Arginines, acidic side chains and hydrophobic patches lie close together on this site, part of an RNA-binding protein from Sphingomonadales. A binder has to cover the nonpolar surface without stranding a charge away from water or a partner.

The target sequence: MRVDKFLWFTRLTKTRAMAQAVAAGGHMRIDGRVIDRAHINVAPGNVLSFPLHDRVRVIRIEALPVRRGPAPEARACYSDLSPPPVDGGLAGT

The starting antibody Fv: VH: QVQLVQSGSELKKPGASVRISCKASGYTFTYYHMNWVRQAPGQGLEWMGWINTYTGNPTYAQAFTGRFVFSLDTSVNTAYLQINSLEAGDTAVYYCARPLTLVSDAPAYWGQGTLVTVSS VL: QSALTQPPSASGSPGQSVTISCTGTSSDDRRMSYVSWYQQHPGSAPKLIIYEAKKRPSGVPDRFSGSKSGNTASLTVSGLQAEDEADYYCSSTASLDYDVFGGGTKLTVL

HC and LC denote the antibody's heavy and light chains, and numbering is sequential along each chain. Every structure and outcome here is a computed prediction, untested by experiment.

## Step 1

HC Leu102 rests against target Val58, and LC Thr93 against target Arg33. Is HC L102T/LC T93I predicted to raise affinity, lower it or leave it unchanged?

It lowers predicted affinity sharply, and the complex cannot be placed reliably. Threonine may cover Val58 poorly, or isoleucine may crowd Arg33; the pair does not separate these effects.

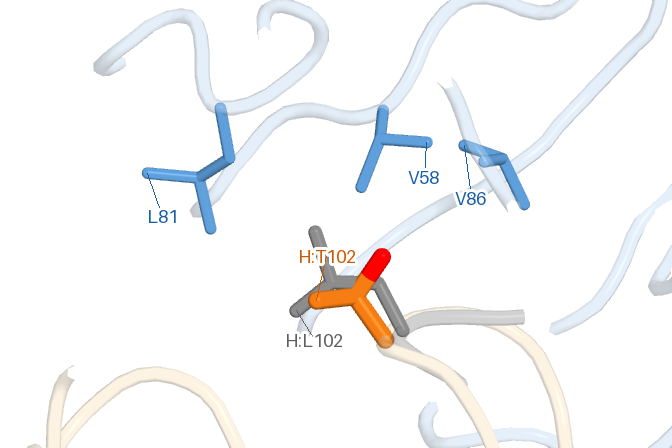
HC L102T, overlaid on the earlier pose near target Val58 and Leu81, with the old side chain gray, the new one orange and target residues blue. Throughout, dashed lines are the polar contacts of just the one model drawn; the description keeps to bonds found in a majority of the models.

## Step 2

LC Tyr34 lies against target Arg29 and Val34, while LC Asp97 grazes target Arg33. Does LC Y34D/D97H strengthen predicted binding?

No, predicted binding weakens, and the pose is uncertain. Aspartate could pair with an arginine in principle, but probably cannot replace a ring against valine. The histidine's share is unknown.

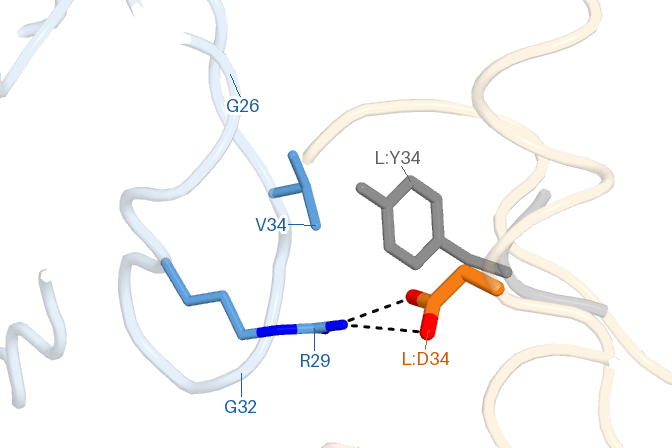
LC Y34D with target Arg29 and Val34.

## Step 3

HC Tyr31 contacts target Leu81. HC Tyr54 lies against target Arg60 and Glu62, hydrogen-bonding to the latter. With HC Y31F/Y54K, does the modelled hold change?

Yes, the modelled hold is far weaker, with no dependable pose. Phenylalanine drops only a hydroxyl, whereas lysine gives up a ring and brings positive charge near Arg60, making it the likelier culprit.

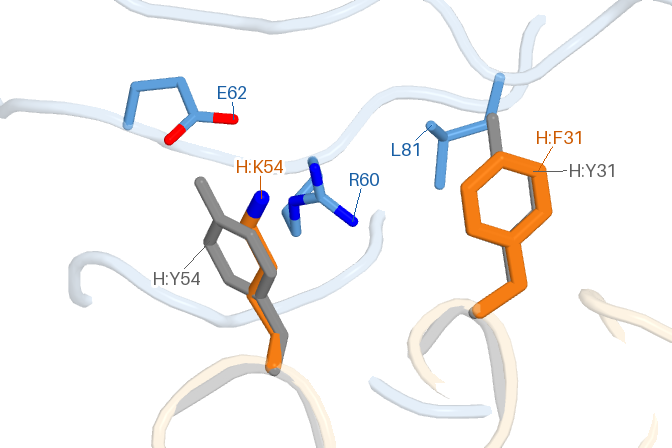
HC Y31F/Y54K, overlaid on the earlier pose near target Arg60, Glu62 and Leu81.

## Step 4

HC Trp50 covers target Asp31 and Arg33, and HC Tyr54 spans target Arg60 and Glu62. A colleague expects HC W50R/Y54D to bind more poorly than the best design so far. Does the prediction agree?

Yes, predicted binding is much poorer and no clear arrangement emerges. Each new charge would face both an attractive and a repulsive neighbor, probably a poor trade for two aromatic surfaces.

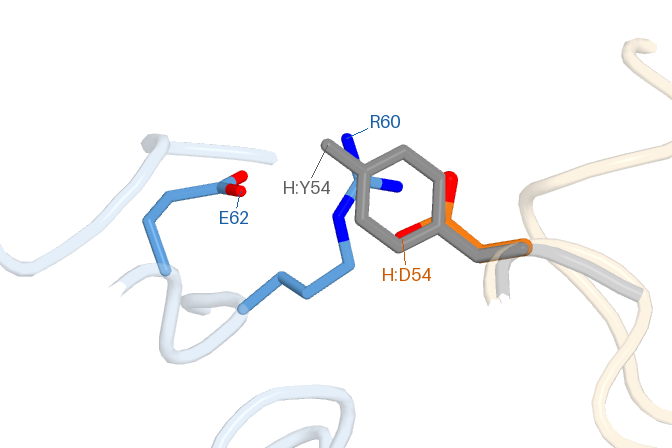
HC Y54D, overlaid on the earlier pose near target Arg60 and Glu62.

## Step 5

HC Leu102 touches target Val58; LC Lys55 has no lasting target contact. Does HC L102K/LC K55D improve predicted binding?

No, it is predicted to bind far worse, and its placement is unresolved. Putting a charge against valine is plausibly costly, though the LC charge reversal may contribute.

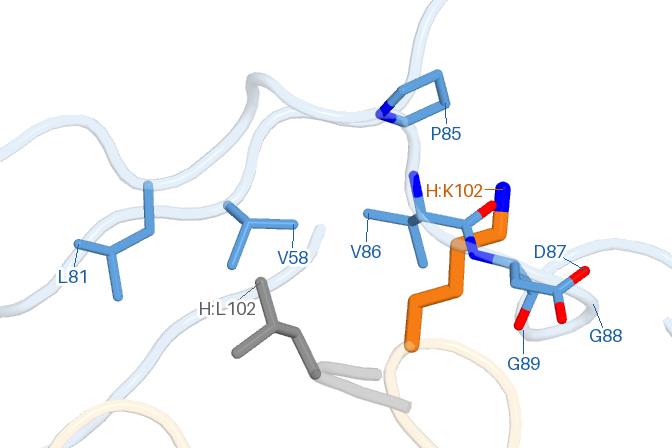
HC L102K, overlaid on the earlier pose near target Val58, Leu81 and Val86.

## Step 6

HC Tyr54 meets target Arg60 and Glu62, LC Glu52 forms a salt bridge with target Arg29, and LC Asp97 brushes target Arg33. How should the predicted effect of HC Y54E/LC E52P/D97G be classed?

It is strongly affinity-reducing in the prediction, leaving no trustworthy pose. Losing the salt bridge, placing an acid near Glu62 or altering loop flexibility could each be responsible.

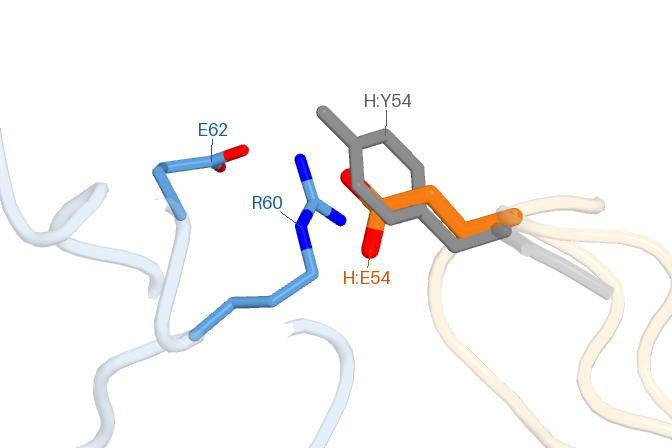
HC Y54E, overlaid on the earlier pose near target Arg60 and Glu62.

## Step 7

HC Leu102 contacts target Val58. HC Asp105 touches target Gly32 and pairs with target Arg33, while LC Tyr34 meets target Arg29 and Val34. Does HC L102Y/D105P/LC Y34W strengthen computed binding?

No, computed binding is much weaker and the docking is unclear. Two larger side chains may overfill the interface, but the proline cannot be judged separately here.

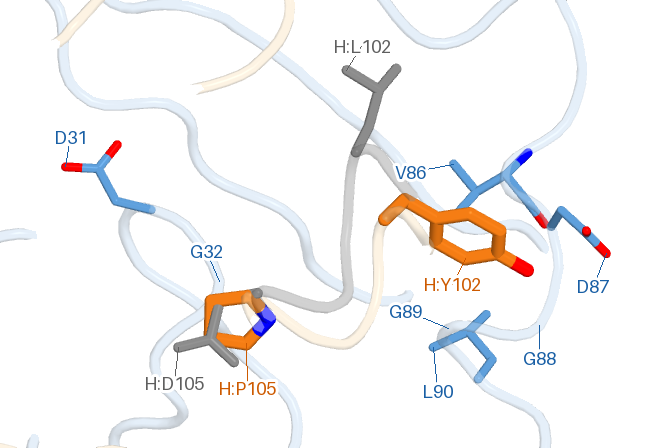
HC L102Y/D105P, overlaid on the earlier pose near target Asp31, Gly32 and Val86.

## Step 8

HC Tyr54 lies along target Arg60 and Glu62, and LC Tyr34 along target Arg29 and Val34. If we swap in HC Y54L/LC Y34H, does the predicted grip differ?

Yes, the predicted grip loosens greatly, without a settled pose. Leucine cannot hydrogen-bond to Glu62, and histidine is smaller and more polar than tyrosine. With lysine, aspartate and glutamate also faring badly, HC 54 may need both ring and hydroxyl.

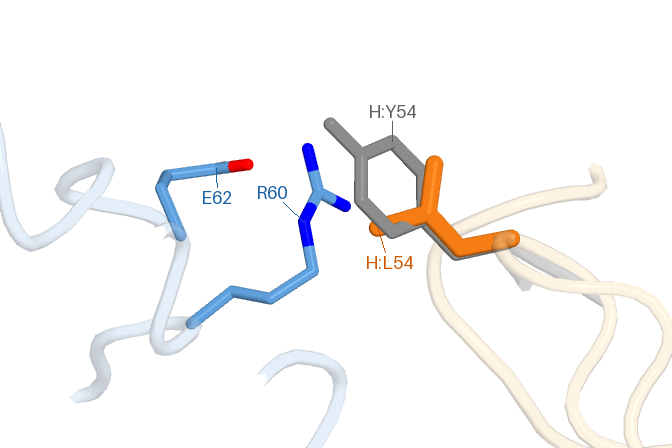
HC Y54L, overlaid on the earlier pose near target Arg60 and Glu62.

## Step 9

LC Lys55 makes no steady target contact, and LC Tyr98 only skims target Arg33. Is a colleague right to expect poorer binding from LC K55N/Y98V?

Yes, it is predicted to be far poorer, with no reliable complex. Such sparse contacts do not explain the loss.

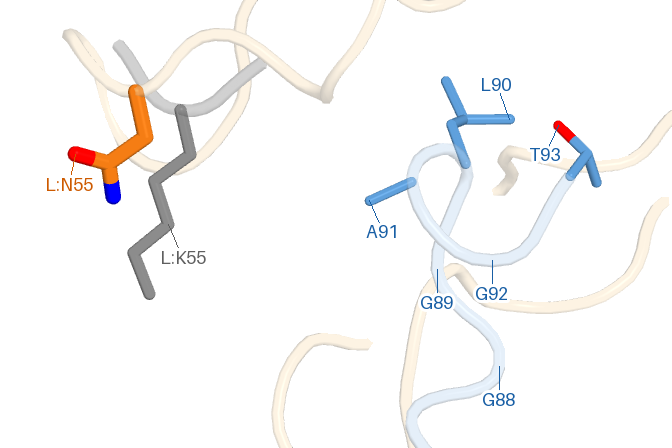
LC K55N with target Gly88 through Thr93.

## Step 10

HC Asn52 hydrogen-bonds to the backbone of target Gly45, and HC Leu102 sits against target Val58. Does HC N52M/L102Y give better predicted binding?

No, predicted binding falls steeply and the pose is indeterminate. Methionine cannot reproduce the amide's hydrogen bond, and tyrosine may fit the leucine's space badly.

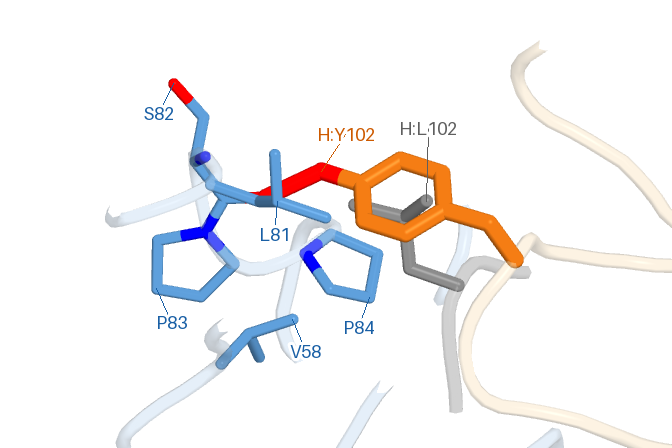
HC L102Y with target Val58 and Leu81.

## Step 11

HC Asp105 touches target Gly32 and forms a salt bridge with target Arg33, which LC Asp97 lightly contacts. Is HC D105P/LC D97H predicted to enhance affinity, reduce it or be neutral?

It enhances predicted affinity, and both mutations are carried forward. HC Pro105 keeps the Gly32 contact without the salt bridge, LC His97 makes a backbone hydrogen bond to Arg33, and HC Val103 stops nestling against target Arg29.

Arg33 still has LC Asp99 as a partner, so two more acids may be unnecessary, and proline may steady the loop. Both mutations appeared in earlier losses, which suggests their companions there did the damage.

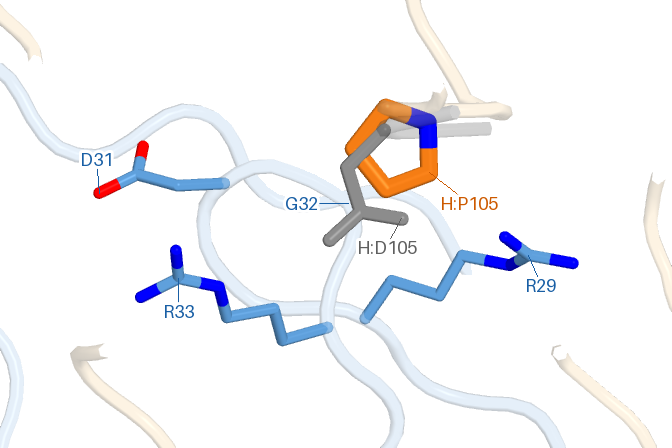
HC D105P with target Arg29, Asp31, Gly32 and Arg33.

## Step 12

HC Tyr31 rests on target Leu81, and HC Leu102 on target Val58. Does HC Y31H/L102V strengthen modelled binding?

No, modelled binding is far weaker, with no convincing pose. Both side chains shrink, so even hydrophobic valine may lack the reach to cover this patch.

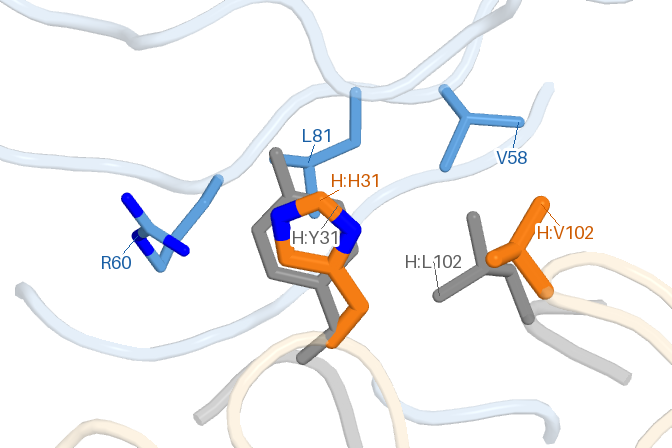
HC Y31H/L102V with target Val58, Arg60 and Leu81.

## Step 13

HC Asn52 bonds to the target Gly45 backbone, and LC Tyr34 now leans on target Val34 alone. Does HC N52T/LC Y34F change the predicted hold?

Yes, much of the predicted hold is lost, and the orientation is uncertain. Threonine may be too short to reach Gly45, although the missing tyrosine hydroxyl could also matter.

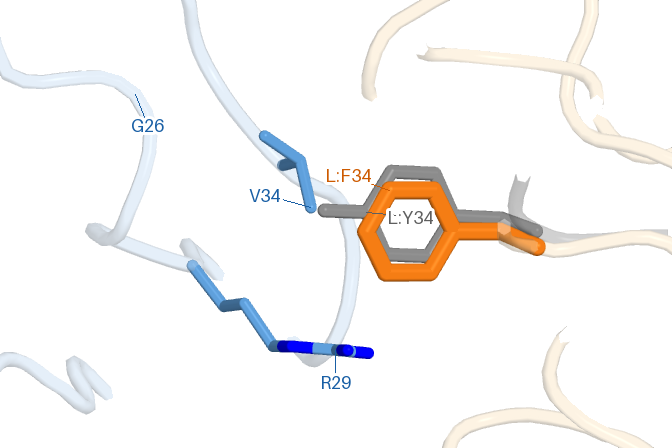
LC Y34F with target Gly26, Arg29 and Val34.

## Step 14

HC Val103 contacts target Ser49 and makes a backbone hydrogen bond to target Arg29. LC Tyr98 grazes target Arg33. A colleague thinks HC V103I/LC Y98E will bind more poorly than the best design so far. Does the prediction bear that out?

No, it is predicted to bind more strongly, and both mutations are kept. HC Ile103 retains valine's contacts and also presses against target Arg29 and Val58. LC Glu98 stays marginal to Arg33, LC Leu96 gains contact with target Ile40, and LC His97 loses its hydrogen bond. Isoleucine's extra carbon plausibly fills a gap, though it is not tested alone.

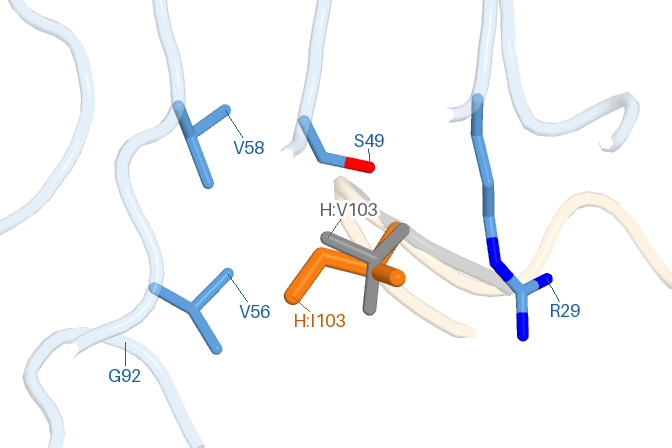
HC V103I with target Arg29, Ser49, Val56 and Val58.

## Step 15

Neither HC Thr28 nor LC Ala53 consistently touches the target. Does HC T28I/LC A53G improve predicted binding?

Yes, predicted binding rises, and this becomes the best design so far. The pose shifts, but neither new residue makes a steady contact, so any benefit is presumably indirect.

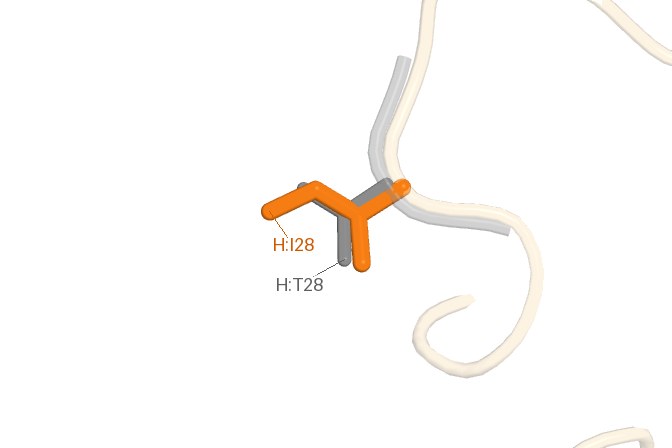
HC T28I, with no target residue close enough to draw.

## Step 16

HC Thr55 brushes target Pro44 and Gly45, and LC Asp99 forms a salt bridge with target Arg33. Which way, if any, does HC T55S/LC D99E move predicted affinity?

It reduces predicted affinity, so neither mutation is kept. HC Ser55 skims only Gly45, while LC Glu99 preserves the salt bridge and adds side-chain contact with Arg33. The pose shifts, perhaps to accommodate the longer acid, though the lost methyl group may count too.

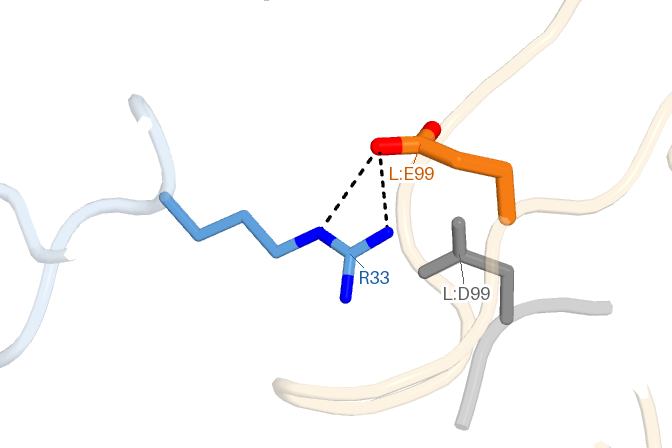
LC D99E with target Arg33.

## Step 17

HC Tyr31 contacts target Leu81, and HC His33 both touches and hydrogen-bonds to target Asp31. Does HC Y31Q/H33I strengthen predicted binding?

No, predicted binding weakens drastically, and no pose is credible. A polar group facing leucine and a nonpolar one facing aspartate are both likely mismatches.

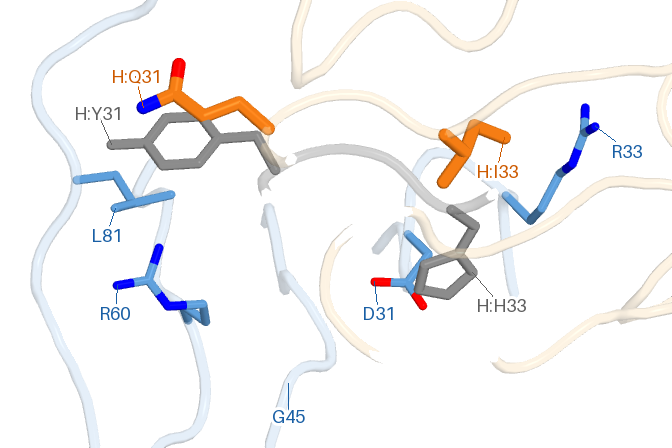
HC Y31Q/H33I with target Asp31, Arg33 and Leu81.

## Step 18

HC His33 hydrogen-bonds to target Asp31, while HC Thr101 and LC Ser33 lack steady target contacts. With HC H33N/T101D/LC S33N, does the modelled hold differ?

Yes, it is modelled to hold on better, and all three mutations are kept. HC Asn33 only grazes Asp31, the other two still make no steady contact, and HC Ile103 loses its backbone bond to target Arg29. The contacts do not explain the gain, but the histidine's hydrogen bond appears dispensable.

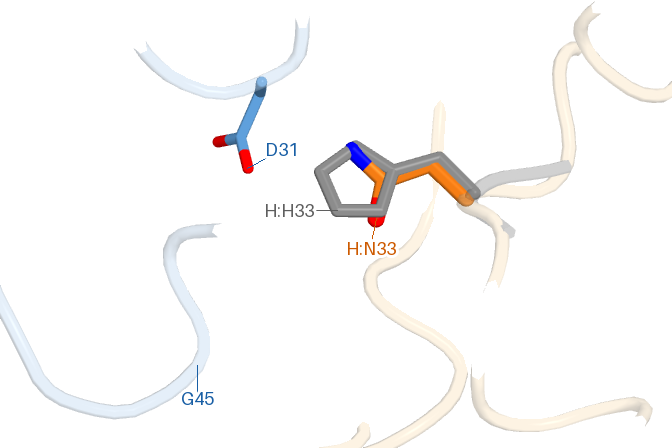
HC H33N with target Asp31 and Gly45.

## What the target wants

The best design overall comes from step 18 and carries HC T28I/H33N/T101D/V103I/D105P and LC S33N/A53G/D97H/Y98E. It is predicted to bind far better than the start, with a confidently modelled interface.

Its sequence: VH: QVQLVQSGSELKKPGASVRISCKASGYIFTYYNMNWVRQAPGQGLEWMGWINTYTGNPTYAQAFTGRFVFSLDTSVNTAYLQINSLEAGDTAVYYCARPLDLISPAPAYWGQGTLVTVSS VL: QSALTQPPSASGSPGQSVTISCTGTSSDDRRMNYVSWYQQHPGSAPKLIIYEGKKRPSGVPDRFSGSKSGNTASLTVSGLQAEDEADYYCSSTASLHEDVFGGGTKLTVL

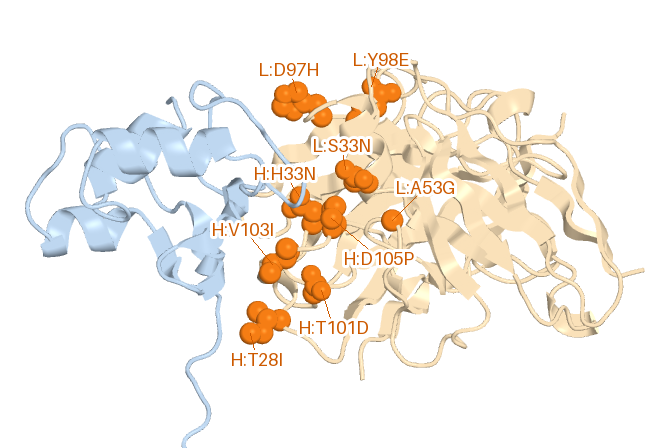
The whole final complex, with the target pale blue, the binder pale orange and side chains changed from the start as orange spheres.

The predictions favor closely fitted hydrophobic cover for target Val58 and Leu81, supplied by HC Leu102, Ile103 and Tyr31. They favor aromatics on mixed-charge surfaces: HC Trp50 over target Asp31 and Arg33, and HC Tyr54 over target Arg60 and Glu62. LC Tyr34 covers target Val34, LC Leu96 covers target Ile35 and Ile40, and HC Pro105 sits against target Gly32.

The favored polar anchors are the HC Asn52 amide at the target Gly45 backbone and three salt bridges: LC Arg30 to target Asp36, LC Glu52 to target Arg29, and LC Asp99 to target Arg33. That arginine also meets LC Thr93 and the backbone of LC Leu96.

The predictions argue against trading the interface rings for charges, resizing HC Leu102 or replacing HC Asn52, and they do not reward a nonpolar HC 33 or a longer acid at LC 99. Since every mutation comes with at least one other, these preferences are inferences from combinations.